# Minibinder variants against a DUF2383 domain-containing protein

A leucine on one helix of the target, a DUF2383 domain-containing protein, marked a site where nonpolar side chains lay beside a cluster of charged ones. A 71-residue minibinder faced this site with two helices.

Target sequence: MNQPNTIFDILVMLADYHRQRAAQYEKLGVASEDPRAKILLERLVELETQSMKVIQSEMQHITPDHSTYLLSGPKLSVAALHASECCCAGEPNFQETLACALTSDGRVDELLDRIEDCSAAPSVLELAQRLRELEHTKVLQIAKFTRED

Starting binder sequence: PSPEEEFLLRRRSELLSAKKDVITPLIAVHYSDDPGSPENRKKLRDYSRRIDALNDEIAAVNAQLAAVRAS

Computed backbone of the complex, before any changes:
């Protein structure tokens, strides 16, 4: 399914997106010959796994029959595939790994803007804000980790 | 390497260089004072789309290289 119909569908897609990102970062960590990139990739696996678990927890509060159609559909799953292929093609160095992670976050941010544009429901807007805070926290953790490296 | 392989390697090098030119400003947005601002979020999205397009071109070149090397 490339086009979610409900906020619950979006959460399922987001949780799966973060799961796939963690798996790809783990694969890239094995393939990379850049020690800085390997260390960053290990941290990214942890951050993506944490994000997946937070989103799965949000799904507990929203059932499939509780959701309303909100979006024409994000390209989130396609973005995840492209980001993965980029890293595989060149055995990522540190900057390429960082760019891959930031690109992934940018696509989630675009999805959250679309959710906010397509709904006036307070509970949906509050969910979108919590998801934005989750992504922002991840971006700040990456920035702190890469500065100290 | 064959002339076709040399052409594909040069093409890949050009694409990787173009990608590096997009990565540099993307990382600068990440380290800016307010990377979460609407303006900076739009920049991040625009750079991300360009990187994805370059990644598609690089993947196509890599597939062509694999085919040439296998023949």
């Amino acid at each position: 399914m490339n086009q979610p119909n409900t906020i619950f569908d979006i959460l399922v897609m987001l949780a799966d997106y973060h799961r796939q990102r963690a798996a790809q970062y783990e694969k890239l960590g094995v393939a990379s010959e850049d020690p800085r990139a390997k260390i960053l990739l290990e941290r990214l696996v942890e951050l993506e796994t944490q994000s997946m678990k937070v989103i799965q927890s949000e799904m507990q509060h929203i059932t499939p029959d509780h959701s309303t159609y909100l979006l024409s559909g994000p390209k989130l799953s396609v973005a995840a595939l492209h980001a993965s292929e980029c890293c595989c093609a060149g055995e990522p160095n540190f900057q390429e790994t960082l760019a891959c992670a930031l690109t992934s976050d940018g696509r989630v941010d675009e999805l959250l803007d679309r959710i906010e544009d397509c709904s006036a429901a307070p509970s949906v807007l509050e969910l979108a804000q919590r998801l934005r805070e989750l992504e922002h926290t991840k971006v700040l953790q990456i920035a702190k980790f890469t500065r100290e490296d | 390497p064959s002339p076709e392989e040399e052409f594909l390697l040069r093409r890949r090098s050009e694409l990787l260089s173009a990608k590096k030119d997009v990565i540099t400003p993307l990382i600068a947005v990440h380290y800016s004072d307010d990377p979460g601002s609407p303006e900076n979020r739009k920049k991040l999205r625009d750079y991300s789309r360009r990187i994805d397009a370059l990644n598609d071109e690089i993947a196509a070149v890599n597939a062509q290289l694999a085919a040439v090397r296998a023949s």

All structures and effects came from comparing computed models of the complex, and none was measured. Each design was made from the current lead, initially the starting binder. Below, residues numbered up to 71 are the binder's, and higher numbers are the target's.

## L26E+L44K

Leu26 in helix 1 rested on the target's Ala99 and Leu102, while Leu44 in helix 2 had no steady contact. Predicted affinity after L26E+L44K was reduced. The binder could not be placed reliably, perhaps because charges were costly beside this nonpolar patch.

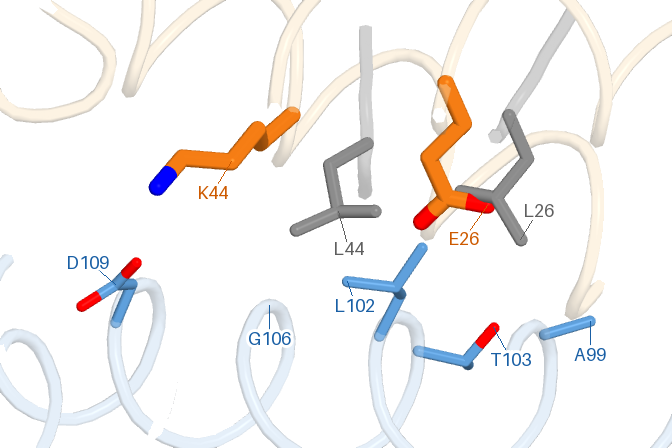
L26E+L44K near target Ala99, Leu102 and Thr103, with old side chains gray, new ones orange and target residues blue. Throughout, dashed lines are the polar contacts of just the one model drawn; the text follows the consensus of the predictions, so the two can differ.

## L44M+S48A

Both edits lay in helix 2, where Leu44 lacked a steady partner and Ser48 touched the target's Thr103. The L44M+S48A variant was predicted to be a stronger binder and became the current lead. Met44 reached Leu102 and Ala48 stayed on Thr103, while His30 gained Ile142 and the loop's Pro35 gained Val139 and Leu140. Better nonpolar packing probably helped, though neither edit was tested alone.

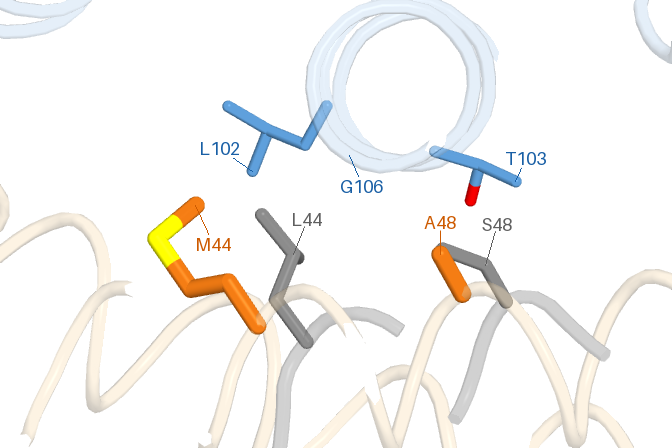
L44M+S48A beside target Leu102, Thr103 and Gly106.

## A48Q+D52M

Ala48 sat against the target's Thr103, and Asp52, a turn further along, formed a salt bridge with Arg107. With A48Q+D52M built in, the target was expected to find the binder a far looser partner. No dependable pose emerged. Glutamine may have crowded a tight spot, and methionine could not pair with a charge.

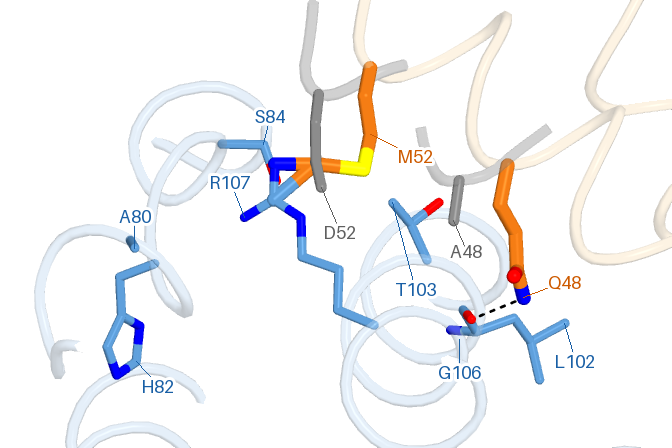
A48Q+D52M with target Thr103, Gly106 and Arg107.

## P3A+Y31F

Pro3, early in helix 1, had no steady contact, whereas Tyr31 packed against and hydrogen-bonded to the target's Thr146 and Arg147. The computed verdict on P3A+Y31F was a large loss. The binder's placement became uncertain. Removing the tyrosine hydroxyl may have mattered, but an effect of P3A could not be excluded.

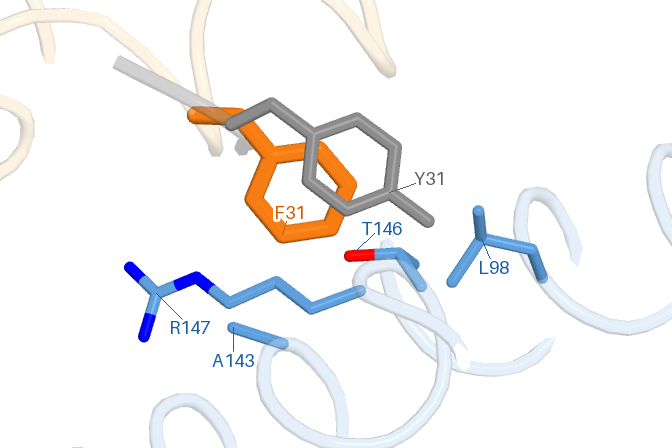
Y31F among target Leu98, Ala143, Thr146 and Arg147.

## H30F+Y31R+R41M

His30 in helix 1 lay among the target's Leu98, Leu102, Ile142 and Ala143, and Tyr31 met Thr146 and Arg147. Arg41 in helix 2 paired with Asp109, close to the like-charged Arg132. Predicted affinity after H30F+Y31R+R41M stood about level with that of the current lead.

Phe30 added Val139, Arg31 kept only a backbone hydrogen bond with Arg147, and Met41 moved onto Val139. Ile27 lost Gln95 and Met44 lost Leu102. Gains and losses may have cancelled, and the edits were not kept.

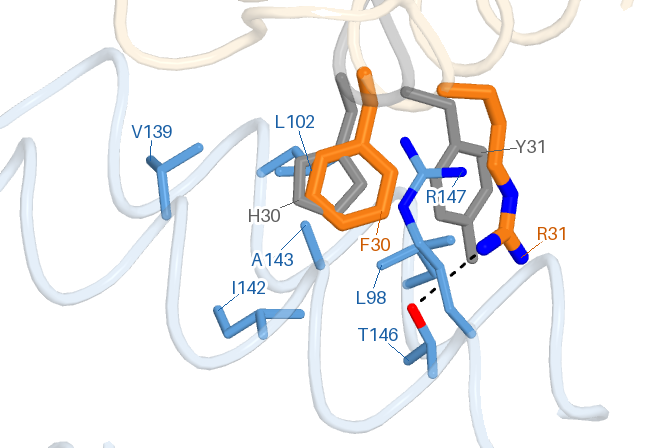
H30F+Y31R with target Leu98, Leu102, Val139 and Arg147.

## L26I+M44V

Leu26 touched the target's Ala99 and shared Leu102 with Met44. In the models, L26I+M44V performed worse than the current lead. Ile26 retained both partners, but Val44 only grazed the surface; Ile27 gained Ala99 and Pro35 lost Leu140. Valine's short reach was a plausible cause, as was the poorer fit of beta-branched residues in helices.

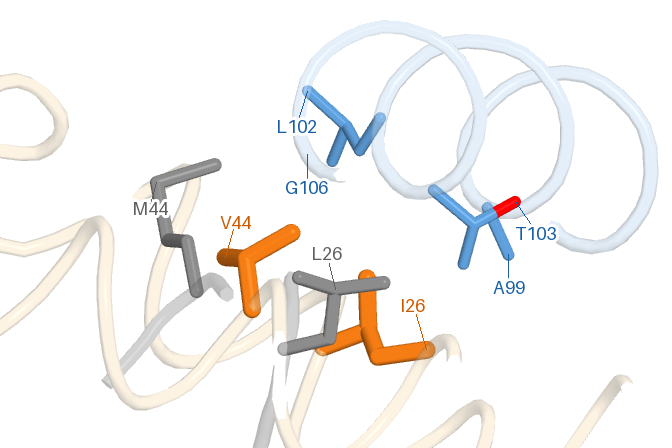
L26I+M44V facing target Ala99, Leu102, Thr103 and Gly106.

## K19R+H30R

Lys19 in helix 1 brushed the target's Cys86, and His30 occupied the patch around Leu98 and Ile142. Computed affinity after K19R+H30R was sharply reduced. No reliable arrangement was found, possibly because a long, charged arginine at position 30 suited its nonpolar neighbours poorly.

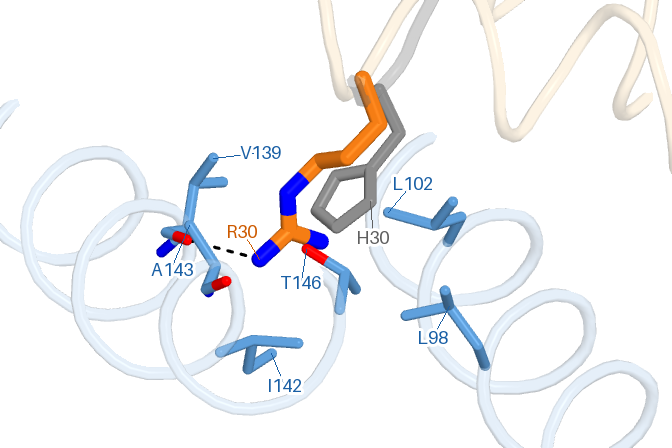
H30R amid target Leu98, Leu102, Ile142 and Ala143.

## H30F+M44L+D52N

His30 sat in the same patch, Met44 touched the target's Leu102, and Asp52 paired with Arg107. Set against the current lead, H30F+M44L+D52N was modelled as a roughly equivalent binder and was not adopted.

Phe30 added Val139 and a backbone hydrogen bond with Arg147, Leu44 lost steady contact, and Asn52 hydrogen-bonded with Thr103 and Arg107 through backbone atoms. New salt bridges, including one from Asp56 to Arg107, may have offset packing lost at Leu26, Pro35 and position 44.

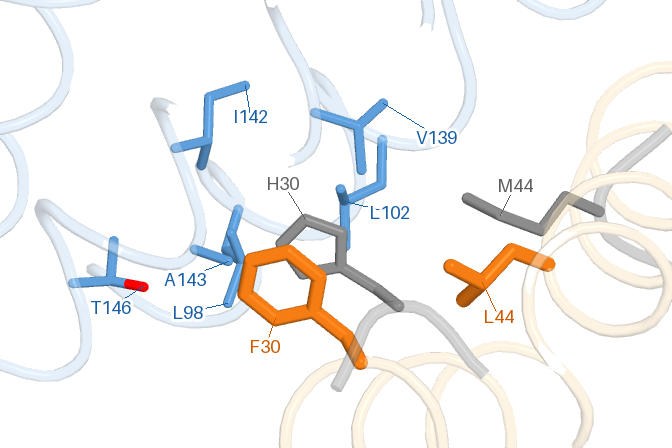
H30F+M44L near target Leu98, Leu102, Val139 and Ile142.

## I27V+R45E

Ile27 in helix 1 leaned on the target's Gln95 and Leu98, while Arg45 in helix 2 formed salt bridges with Asp109 and Asp113. Given I27V+R45E, the target was predicted to find a much looser partner. The pose was unresolved. Glutamate would probably be repelled by the acidic cluster, and the smaller valine may also have cost packing.

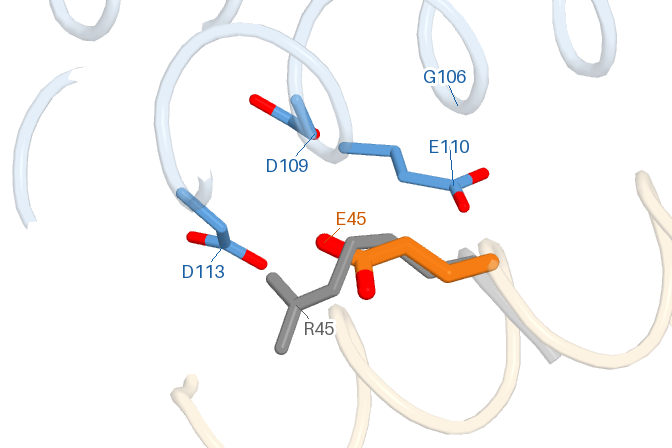
R45E opposite target Asp109, Glu110 and Asp113.

## I27Y+Y31D+P35W

Ile27 contacted the target's Gln95 and Leu98, Tyr31 met Thr146 and Arg147, and Pro35 covered Val139 and Leu140. For I27Y+Y31D+P35W, the predicted verdict was a heavy loss. Without a trustworthy pose the cause remained open, though two bulky additions and the removal of Tyr31's ring could each have spoiled the fit.

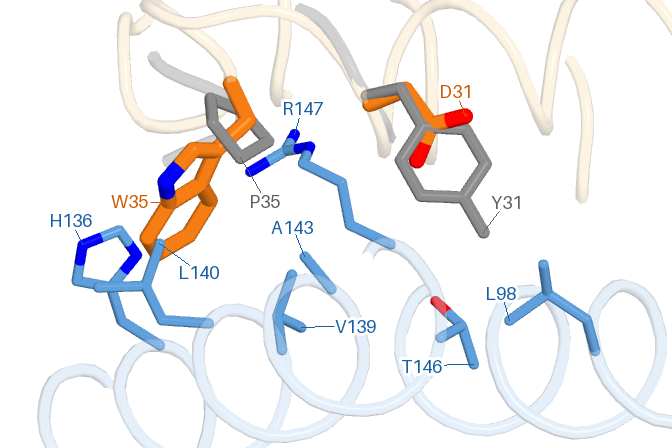
Y31D+P35W laid onto the earlier design's pose, with target Val139, Leu140, Thr146 and Arg147.

## Y31N+I51G+N55Q

Tyr31 lay against the target's Thr146 and Arg147; in helix 2, Ile51 skimmed Thr103 and Asn55 just reached Glu85 and Cys86. Modelled affinity after Y31N+I51G+N55Q stood far below that of the current lead. The binder had no clear position. Asparagine may have been too short to replace tyrosine, and glycine may have destabilized helix 2.

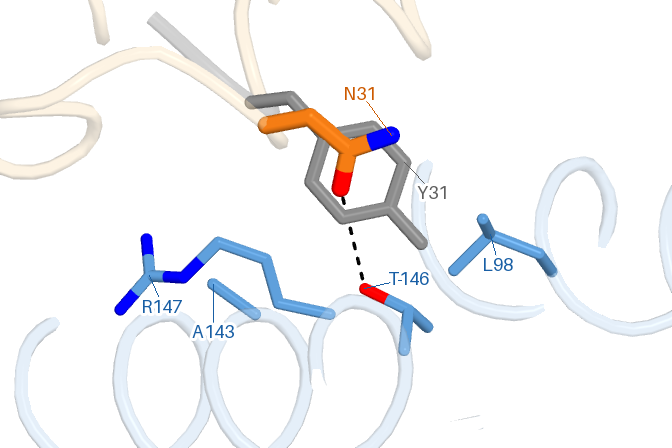
Y31N beside target Leu98, Thr146 and Arg147.

## G36N+R41Y

Gly36 in the loop lightly touched the target's His136, and Arg41 lay against Asp109 and Arg132. The G36N+R41Y variant was predicted to perform far worse than the current lead. No settled pose was available to explain this. The loop may have needed glycine's flexibility, or the rigid tyrosine ring may have lacked room.

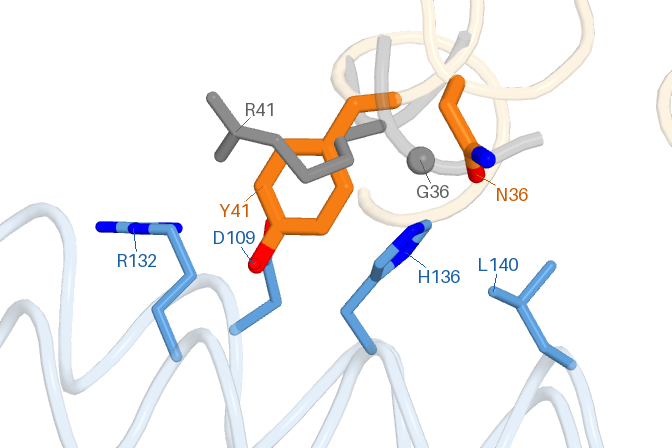
G36N+R41Y laid onto the earlier design's pose, near target Asp109, Arg132 and His136.

## L26M+A59S

Leu26 rested on the target's Ala99 and Leu102, while Ala59 in helix 2 made no lasting contact. Predicted affinity after L26M+A59S was greatly improved, and this design became the current lead. Met26 kept both partners and added Thr103, although Pro35 lost Leu140. Ser59 also lacked steady contact, so methionine's flexible reach was a plausible explanation, but the edits were not separated.

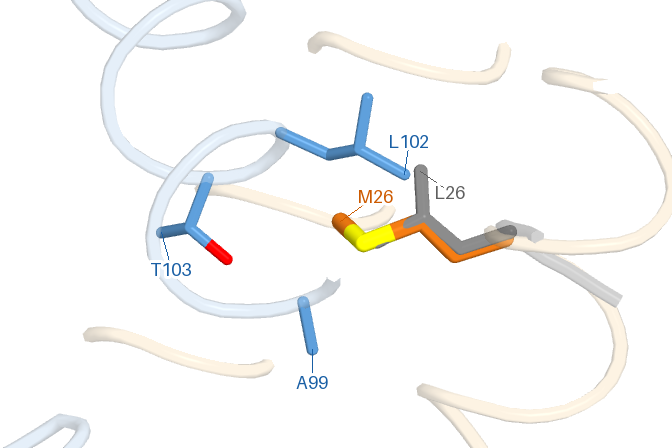
L26M against target Ala99, Leu102 and Thr103.

## R11T+Y31D+D52N

Arg11 in helix 1 had no steady partner, Tyr31 touched the target's Leu98, Thr146 and Arg147, and Asp52 paired with Arg107. Beside the current lead, R11T+Y31D+D52N was computed to be a far weaker binder. Thr11 stayed out of contact, while Asp31 and Asn52 scarcely reached the target. D52N had appeared in a neutral design, which pointed tentatively to lost packing at position 31.

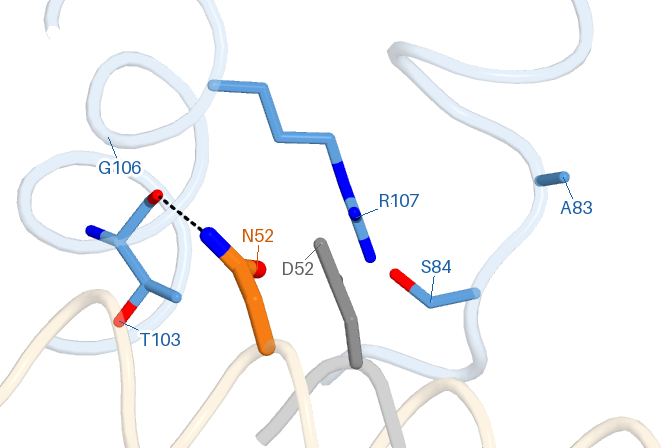
D52N near target Thr103, Gly106 and Arg107.

## I27M+I51A

Ile27 met the target's Gln95 and Leu98, and Ile51 now rested on Thr103. With I27M+I51A, the target was expected to find an essentially unchanged partner, so the current lead stayed. Met27 added Ala99, while Ala51 nearly lost Thr103. New backbone hydrogen bonds with Arg147 may have helped balance the loss of Tyr31's bond to Thr146 and Arg45's bridge to Asp109.

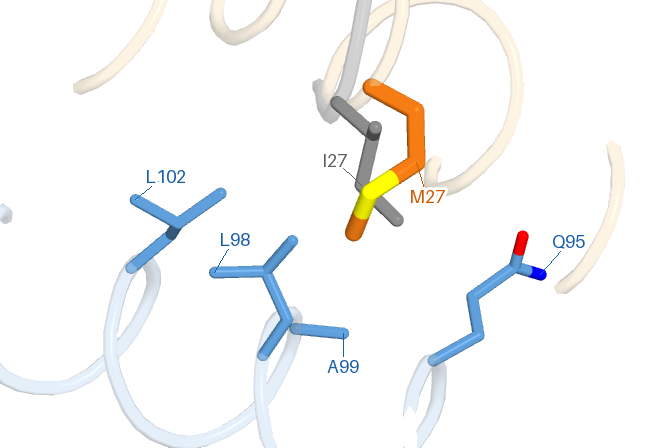
I27M alongside target Gln95, Leu98 and Ala99.

## I23S+M44W

Ile23 in helix 1 covered the target's Ala99, and Met44 touched Leu102. The modelled verdict on I23S+M44W was a loss. Ser23 hardly reached Ala99, while Trp44 hydrogen-bonded to the Leu102 backbone and lay against Asp105, Gly106 and Asp109. Trading nonpolar packing for a more polar setting may have outweighed new contacts made by His30 and Arg41.

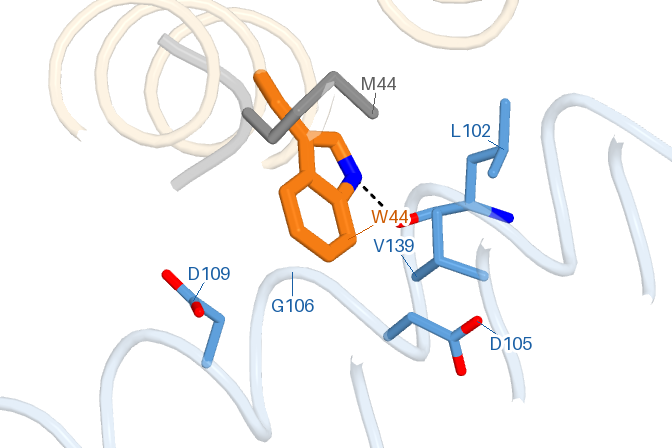
M44W with target Leu102, Asp105, Gly106 and Asp109.

## I23T+M26Q+R41A

Ile23 touched the target's Ala99, Met26 spanned Ala99, Leu102 and Thr103, and Arg41 paired with Asp109 near Arg132. Predicted affinity after I23T+M26Q+R41A stood above that of the current lead, and all three edits were kept.

Thr23 held Ala99, Gln26 lay on Leu102 and hydrogen-bonded to Thr103, and Ala41 only brushed Asp109. His30 and Ser32 gained backbone hydrogen bonds with Arg147, while Tyr31 lost its bond to Thr146. The new bonds and relief of repulsion from Arg132 may both have contributed.

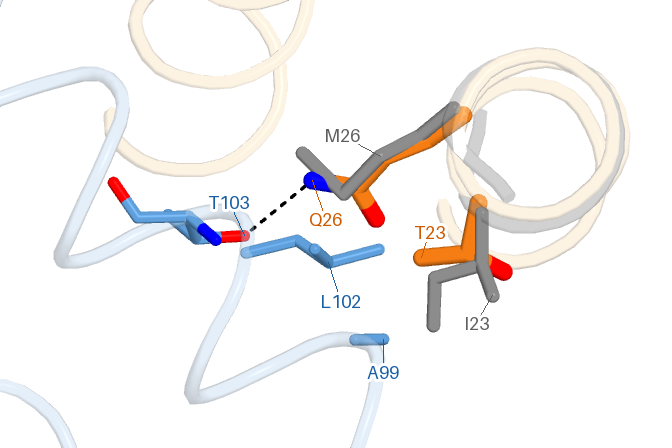
I23T+M26Q facing target Ala99, Leu102 and Thr103.

## P35I+R49M

Pro35 now only skimmed the target's Val139, Ala143 and Arg147, while Arg49 in helix 2 formed a salt bridge with Glu110. In the predictions, P35I+R49M performed far worse than the current lead. The complex had no convincing pose. Losing proline may have reshaped the loop, and methionine could not preserve the charge pair.

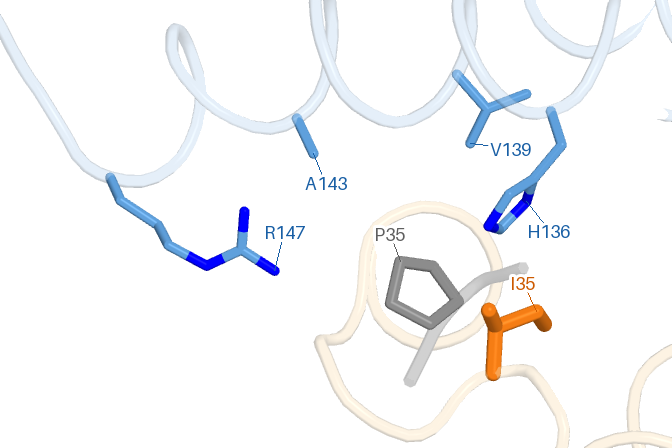
P35I near target His136, Val139, Ala143 and Arg147.

## R45Q+N55F

Arg45 bridged the target's Asp109 and Asp113, and Asn55 grazed Cys86. Expected affinity after R45Q+N55F was greatly reduced. The binder's position was again uncertain. As with R45E, losing the positive charge facing the acidic cluster was a likely cause, although the bulky Phe55 may have added to it.

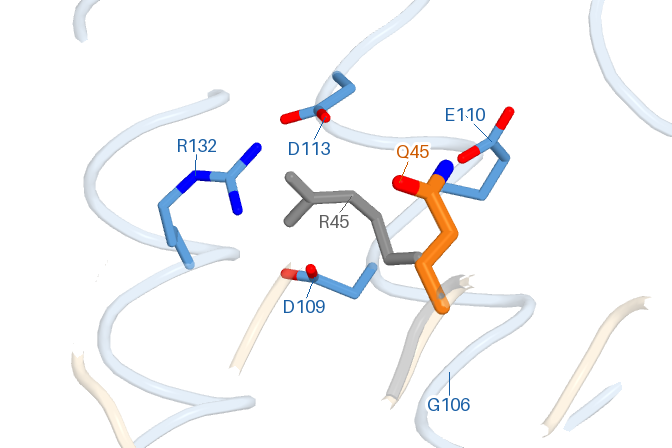
R45Q laid onto the earlier design's pose, opposite target Asp109, Glu110 and Asp113.

## I23T+L26Q+R41A+L44M+S48A+A59S

The best design overall carried these six edits relative to the start. It was predicted to bind far better than the starting binder, and its interface was modelled with confidence.

Final binder sequence: PSPEEEFLLRRRSELLSAKKDVTTPQIAVHYSDDPGSPENAKKMRDYARRIDALNDEISAVNAQLAAVRAS

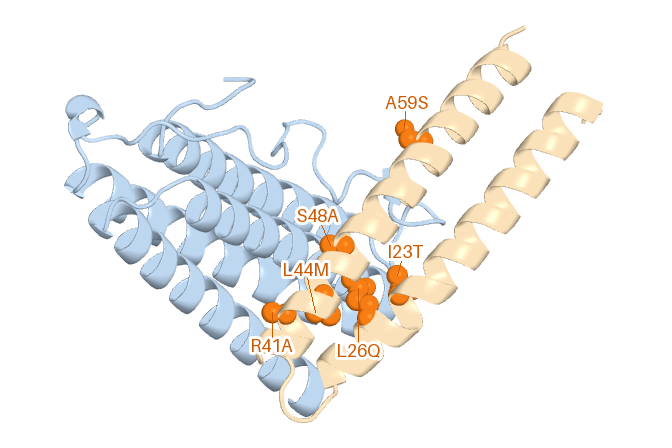
The whole final complex, with the target pale blue, the binder pale orange and side chains that differ from the start as orange spheres.

On helix 1, the predictions favored a long, flexible, uncharged residue at position 26, methionine or glutamine, reaching the target's Leu102 and Thr103. Isoleucine or threonine at 23 covered Ala99, isoleucine or methionine at 27 covered Leu98, and histidine or phenylalanine at 30 filled the patch by Ile142. Tyrosine was the safest choice at 31, although its hydrogen bond to Thr146 was dispensable and arginine was tolerated in one combination.

On helix 2, they favored methionine at 44 against the target's Leu102, a small residue at 48, and arginines at 45 and 49 facing Asp109, Glu110 and Asp113. Aspartate at 52 suited Arg107, while position 41, near Arg132, did not need a positive charge.

The models disfavored designs that put charges at 26, 30 or 44, valine or tryptophan at 44, or phenylalanine or short polar residues at 31. The same held for designs that replaced Arg45, Arg49 or the loop's Pro35 and Gly36. Because every design combined edits, each preference remained an inference.